Client: The target is the ferredoxin subunit of a non-heme iron oxygenase from Alphaproteobacteria: MAQIEGAFQRVARADELAEGAQRLIEVAGQRLLLCRSEGQVFAVQNRCTHDHEQLAGGVVRKCTIVCPYHGARFSLKTGAPFGPPAFEPLDTFPVREIDGHIEVGTAPTGR

The starting nanobody, numbered sequentially along its chain, is: DVQLVESGGGLVQAGGSLGLSCAASGTISDDYFAGWYRQAPGKQREMVATSFSDDLTIYADSAKGRFTISRDNAKNTVYLQMNSLKPEDTAVYYCNYFVFLSEDESDNYWGQGTQVTVSS

Consultant: All structures and outcomes here come from computer predictions, and none is measured in a lab.

Client: What does N96Q+D104Q do in the binder's CDR3?

Consultant: It ranks far lower than the starting design, our reference. There, N96 hydrogen-bonds to target R73 and D104 forms a salt bridge with target K77. Lengthening one side chain and neutralizing the other leaves no reliable model of the complex, so neither swap can be singled out.

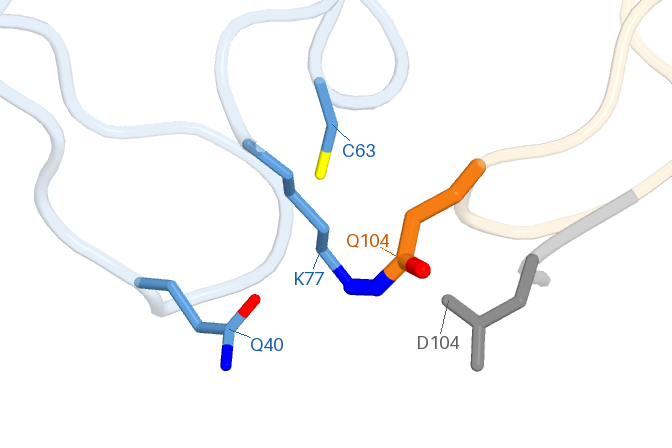
D104Q near target Q40, C63 and K77, with the old side chain gray, the new one orange and target residues blue. Only one of the repeated predictions is pictured each time, with dashes for its possible hydrogen bonds; only those that persist from model to model count as bonds in the text.

Client: And D31N+I58L, in CDR1 and CDR2?

Consultant: The rank is essentially unchanged. N31 still touches target K62 but lacks the aspartate's salt bridges to target R61 and K62. L58 settles against target V59, V66 and P68, an area isoleucine only grazes, while binder F52 loses both valines. Gains and losses may cancel, and the reference stays.

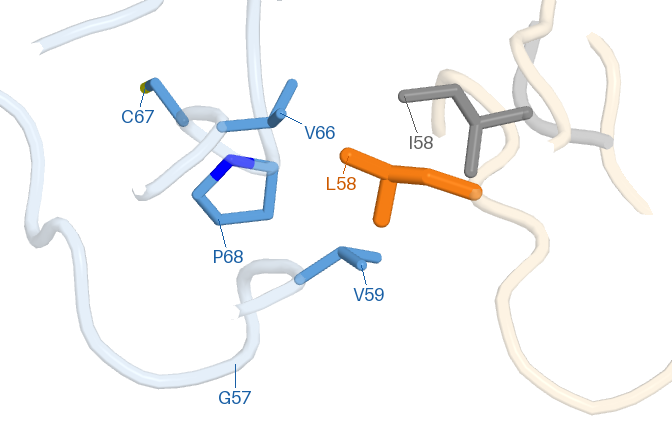
I58L beside target V59, V66 and P68.

Client: How does F98L+S106A fare in CDR3?

Consultant: It is computed to be favorable and becomes the reference. L98 keeps the phenylalanine's contact with target F82 and adds target R73. A106 also meets F82, where serine has no lasting partner, and binder Y37 gains a hydrogen bond to R73. Two aliphatic side chains plausibly suit that aromatic ring, though their shares cannot be separated.

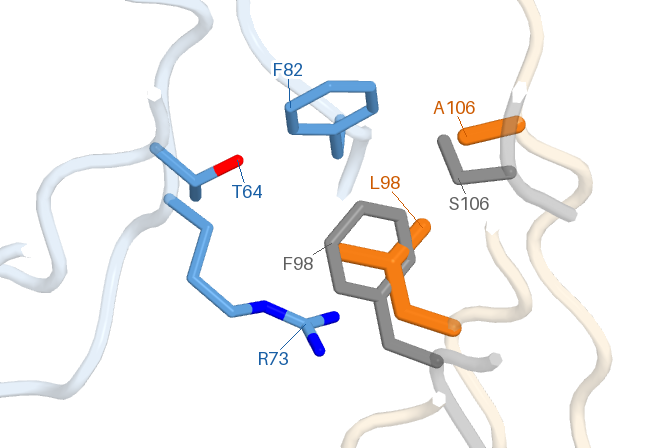
F98L+S106A with target T64, R73 and F82.

Client: What about F52Q+I58F in CDR2?

Consultant: That design ranks lower. Q52 touches target V66 and makes a backbone hydrogen bond with target R61, replacing phenylalanine's packing against R61 and K62. F58 leaves target V59 and spreads over V66 and P68 through G71. Meanwhile, binder Y37 and M47 lose their hydrogen bonds to the target backbone at G71 and H70, so the larger ring may displace the framework.

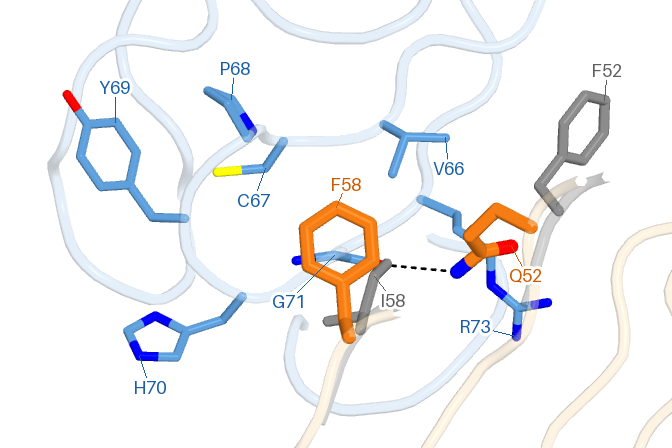
F52Q+I58F near target V66, P68, H70 and G71, with the old binder laid onto the new pose.

Client: Suppose we take I58L+N108D?

Consultant: It ranks far higher, and both swaps enter the reference. L58 keeps target V59 and exchanges V66 for P68. In CDR3, the hydrogen bond from N108 to the backbone of target F82 gives way to a salt bridge from D108 to target R73. Since I58L makes little difference alongside D31N, the new charge pair is the likelier cause, though it is not isolated.

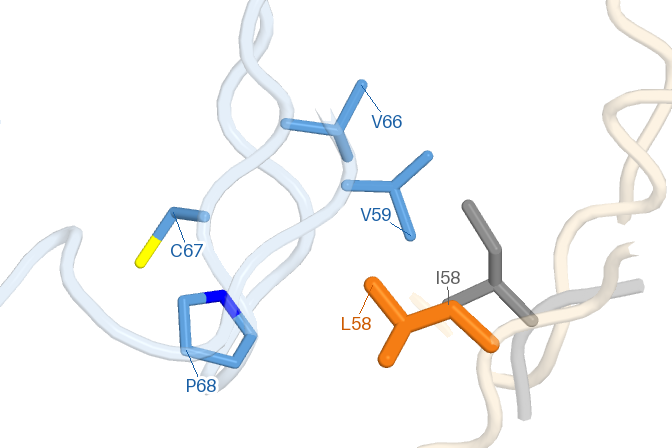
I58L with target V59, V66 and P68.

Client: What happens with L98F+F100L in CDR3?

Consultant: The pair is computed to be strongly unfavorable. F98 reaches target R73 as well as F82, and L100 extends from target K62 to R61 and T64. Yet binder F33 loses T64, and binder M47 loses its backbone hydrogen bond with target H70. Touching more residues locally may come at the expense of the fit elsewhere.

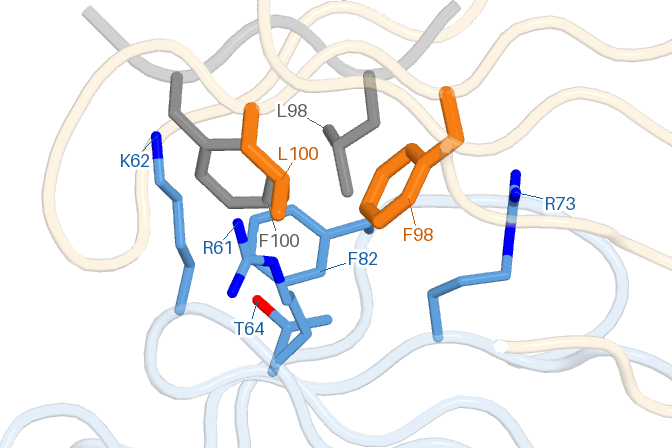
L98F+F100L among target R61, K62, T64, R73 and F82.

Client: And S53D+F100Y+D108M?

Consultant: This one ranks lower. In CDR2, D53 forms a salt bridge with target R61, which serine hardly reaches, and Y100 adds a hydrogen bond to target T64. M108 lies against target R73, F82 and G83 but cannot pair with the arginine's charge, a loss that may outweigh the additions.

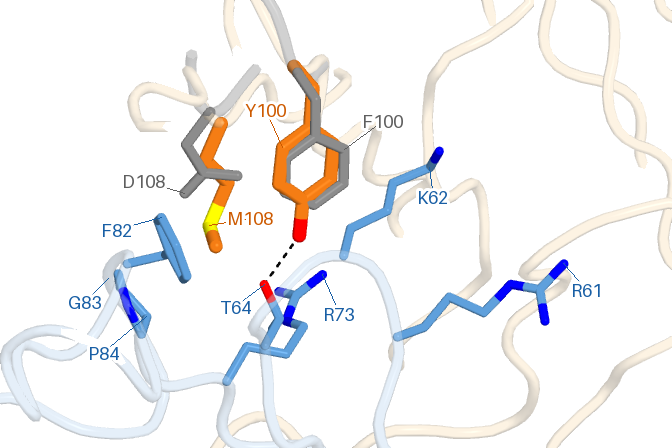
F100Y+D108M near target K62, T64, R73 and F82.

Client: Where does F52M+L98V land?

Consultant: It ranks far lower. Like phenylalanine, M52 touches target V59 and V66 and makes a backbone hydrogen bond with R61, while V98 still meets target F82. Binder E46 loses target H70, but the contacts do not really explain so large a drop.

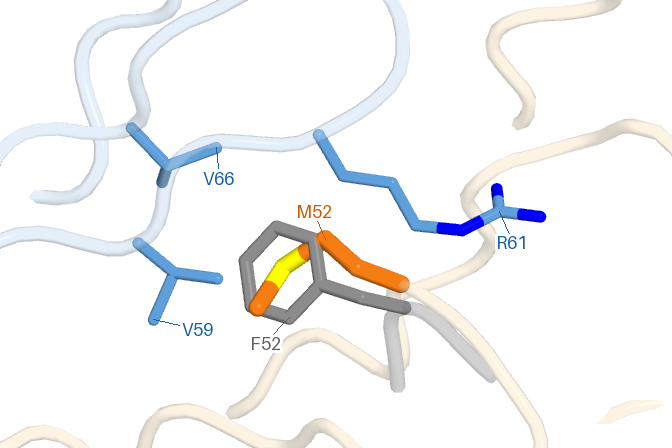
F52M beside target V59, R61 and V66.

Client: What does F33Y+N96D give?

Consultant: It is computed to be unfavorable. In CDR1, F33 nestles against target R61, K62, T64 and V66. Tyrosine hydrogen-bonds to T64 and the R61 backbone but packs only against R61. D96 turns the hydrogen bond with target R73 into a salt bridge. The lost packing may cost more than these polar bonds return, or R73 may gain little from a second acid.

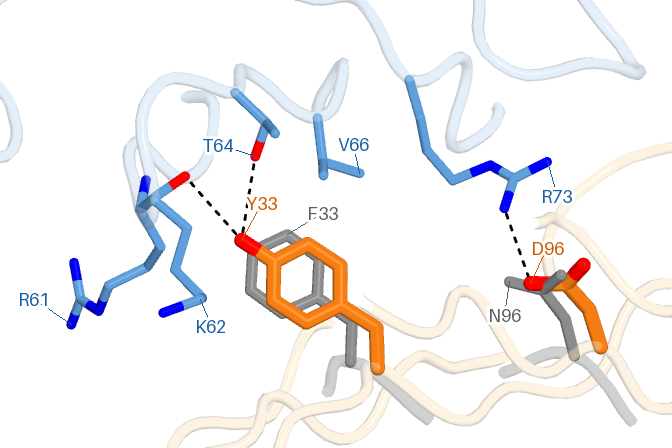
F33Y+N96D with target R61, K62, T64, V66 and R73.

Client: How about F52Q+L98V+D108Q?

Consultant: The design ranks far lower. It removes the ring against target V59 and V66, shortens the side chain at target F82 and neutralizes the partner of target R73. No dependable arrangement of the complex emerges, so the new contacts are unknown.

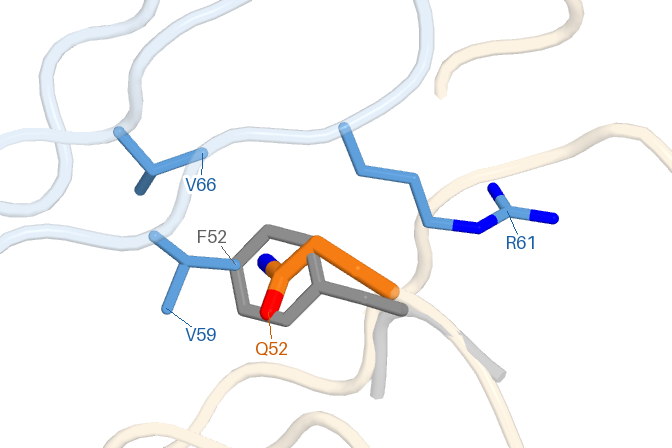
F52Q near target V59, R61 and V66.

Client: What is the effect of D31Q+D104P?

Consultant: It ranks about level with the reference, which stays. Q31 only brushes target K62, and P104 has no stable partner, so the salt bridges to target K62 and K77 both disappear. These two seem dispensable here, perhaps because water competes well for flexible surface lysines.

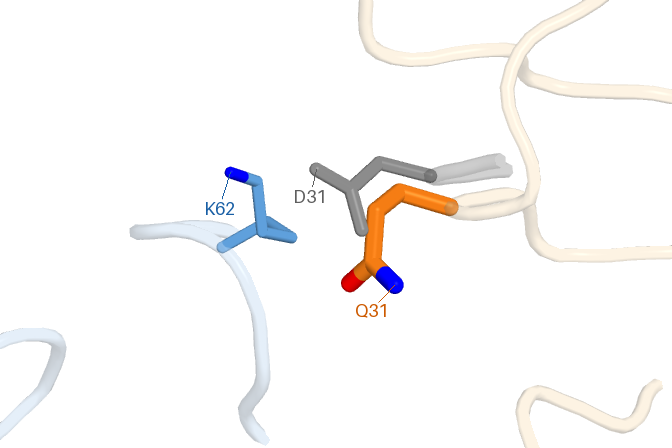
D31Q beside target K62.

Client: And F33I+D108N?

Consultant: That is computed to be very unfavorable. I33 scarcely reaches target R61 and loses the rest of the phenylalanine's patch. N108 hydrogen-bonds to target R73 and the F82 backbone, but the salt bridge is gone. Framework packing against target H70 and G71 also recedes, suggesting a wider loosening.

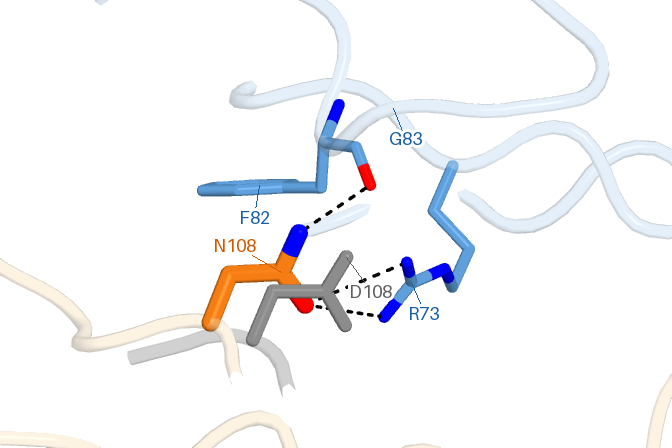
D108N with target R73, F82 and G83.

Client: What comes of S53E+D55Q+T57S in CDR2?

Consultant: It ranks higher, and all three carry forward into the reference. E53 lies against target R61 and K62, where serine only skims R61. Positions 55 and 57 have no persistent target contact before or after, but neighboring binder D54 gains a salt bridge with R61. The loop may now present itself better to this basic patch.

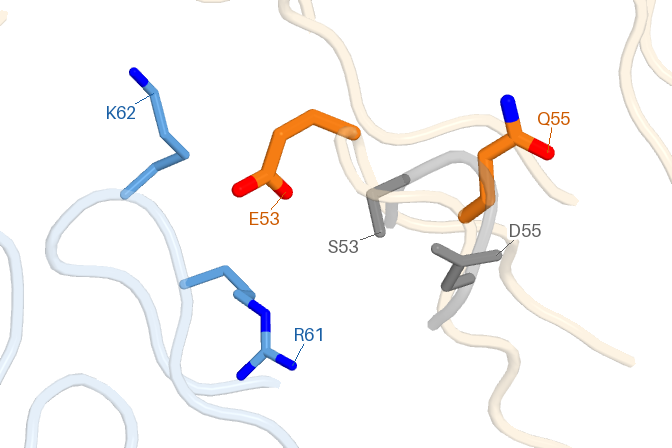
S53E+D55Q near target R61 and K62.

Client: How does F33D+L56Q compare?

Consultant: It ranks far lower. D33 forms a salt bridge with target R61 but gives up the ring's broad packing. In CDR2, Q56 only grazes target V59, which leucine rests against. Even beside positive charges, these positions appear to need nonpolar surface.

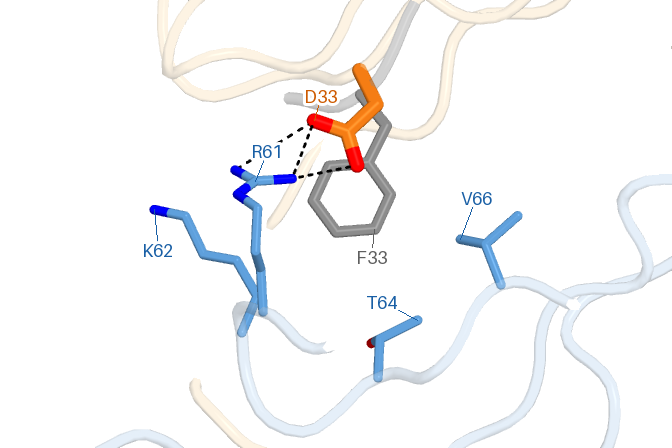
F33D among target R61, K62, T64 and V66.

Client: What about L58V+D108L?

Consultant: The swaps are computed to be strongly unfavorable together. Leucine 58 now covers target V59, V66 and P68, whereas the shorter valine hardly reaches V59. L108 touches target F82 but abandons the salt bridge with R73. Binder F33 also loses target V66, so both hydrophobic coverage and charge pairing shrink.

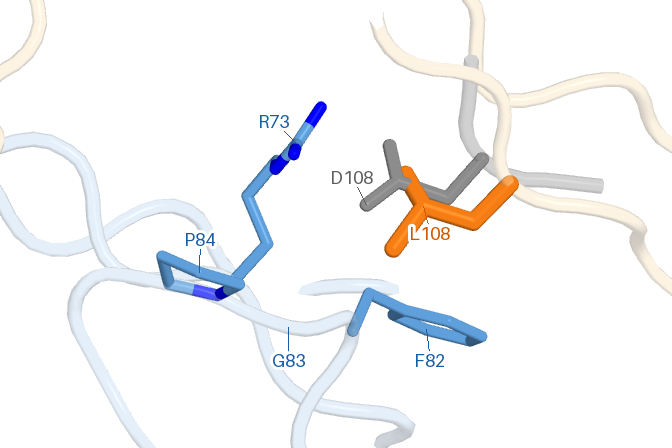
D108L beside target R73, F82 and G83.

Client: And F33Y+D108N?

Consultant: This design ranks far lower. Y33 again hydrogen-bonds to target T64 and the R61 backbone while losing V66. N108 replaces the salt bridge to target R73 with hydrogen bonds to R73 and the F82 backbone. F33Y costs less when D108 is kept, which hints that the charge matters, although the designs differ elsewhere too.

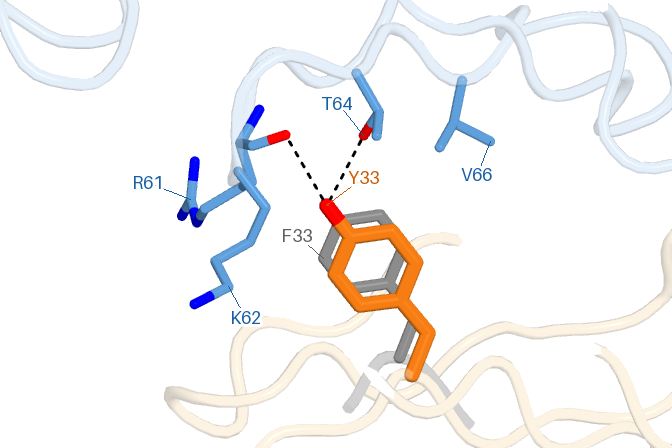
F33Y with target R61, K62, T64 and V66.

Client: What happens with F33D+F100Y+D104R?

Consultant: It ranks far lower, and the predictions settle on no trustworthy complex. The swaps remove the ring at 33, add a hydroxyl to the ring touching target K62 and make the partner of target K77 positive. Lost packing and charge repulsion are both plausible causes.

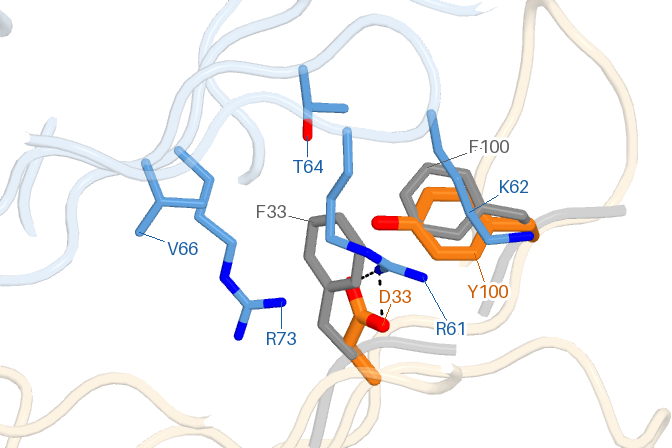
F33D+F100Y near target R61, K62, T64 and V66.

Client: How does L58Y+D104E do?

Consultant: It is computed to be unfavorable. E104 preserves the salt bridge with target K77, but Y58 keeps only target V59, losing V66 and P68. Binder F33 also slips off V66, and binder D54 packs less against target R61. Tyrosine's fit is the likelier problem.

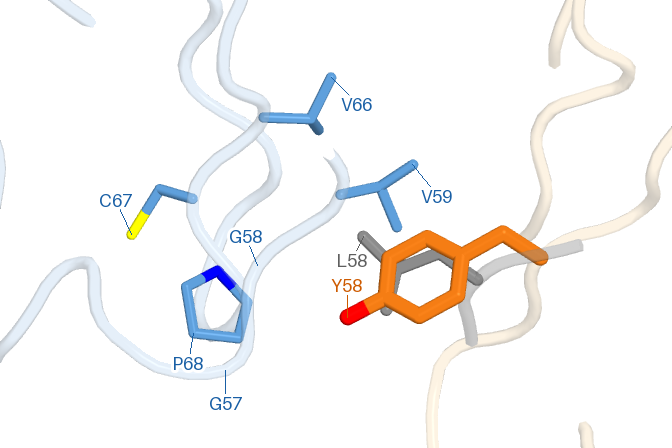
L58Y beside target V59, V66 and P68.

Client: And E53T+L56F+F100D?

Consultant: That ranks far lower. F56 touches target V59 just as leucine does, but T53 lets go of target R61 and K62, and D100 loses K62 despite its opposite charge. Binder L101 picks up K62, apparently without compensating. Longer or bulkier side chains may be needed to reach this patch.

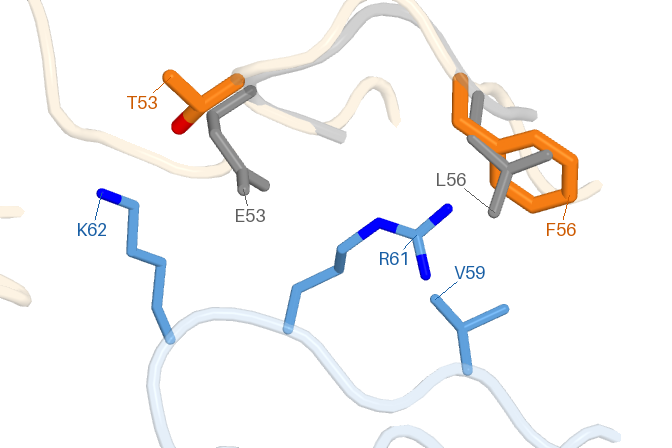
E53T+L56F near target V59, R61 and K62.

Client: Which design is best overall?

Consultant: The one carrying S53E+D55Q+T57S+I58L+F98L+S106A+N108D ranks far higher than the start and has a confidently predicted interface. Its sequence is: DVQLVESGGGLVQAGGSLGLSCAASGTISDDYFAGWYRQAPGKQREMVATSFEDQLSLYADSAKGRFTISRDNAKNTVYLQMNSLKPEDTAVYYCNYLVFLSEDEADDYWGQGTQVTVSS

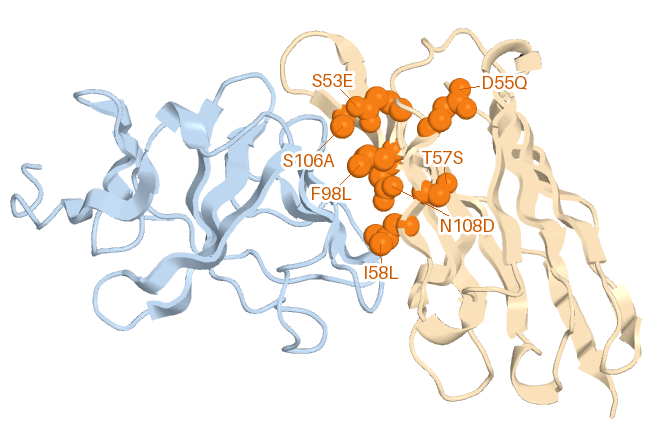
The whole final complex, with the target pale blue, the binder pale orange and side chains that differ from the start as orange spheres.

Client: So what does this target want from a binder?

Consultant: The predictions favor well-fitted hydrophobic packing with acids placed by the arginines, though every swap comes with others, so single-position preferences are inferences. Target V59, V66 and P68 suit leucines at binder 56 and 58 alongside F52. Binder F33 spans target R61, K62, T64 and V66, with F100 against K62. Target F82 suits binder L98 and A106.

For charge, the predictions favor binder D108 opposite target R73, supported by N96, and binder E53 and D54 beside target R61. The lysine salt bridges from binder D31 and D104 look less important. In the framework, Y37, E46 and M47 hold target H70 and G71, Q44 bonds to target H50, and W110 rests on target P84.

The predictions argue against removing the charge at binder 108, replacing the phenylalanines at 33, 52 or 100, shortening leucine 58 or 98 to valine, and putting an aromatic ring at 58. An added hydrogen bond or salt bridge is not expected to help if it costs that packing.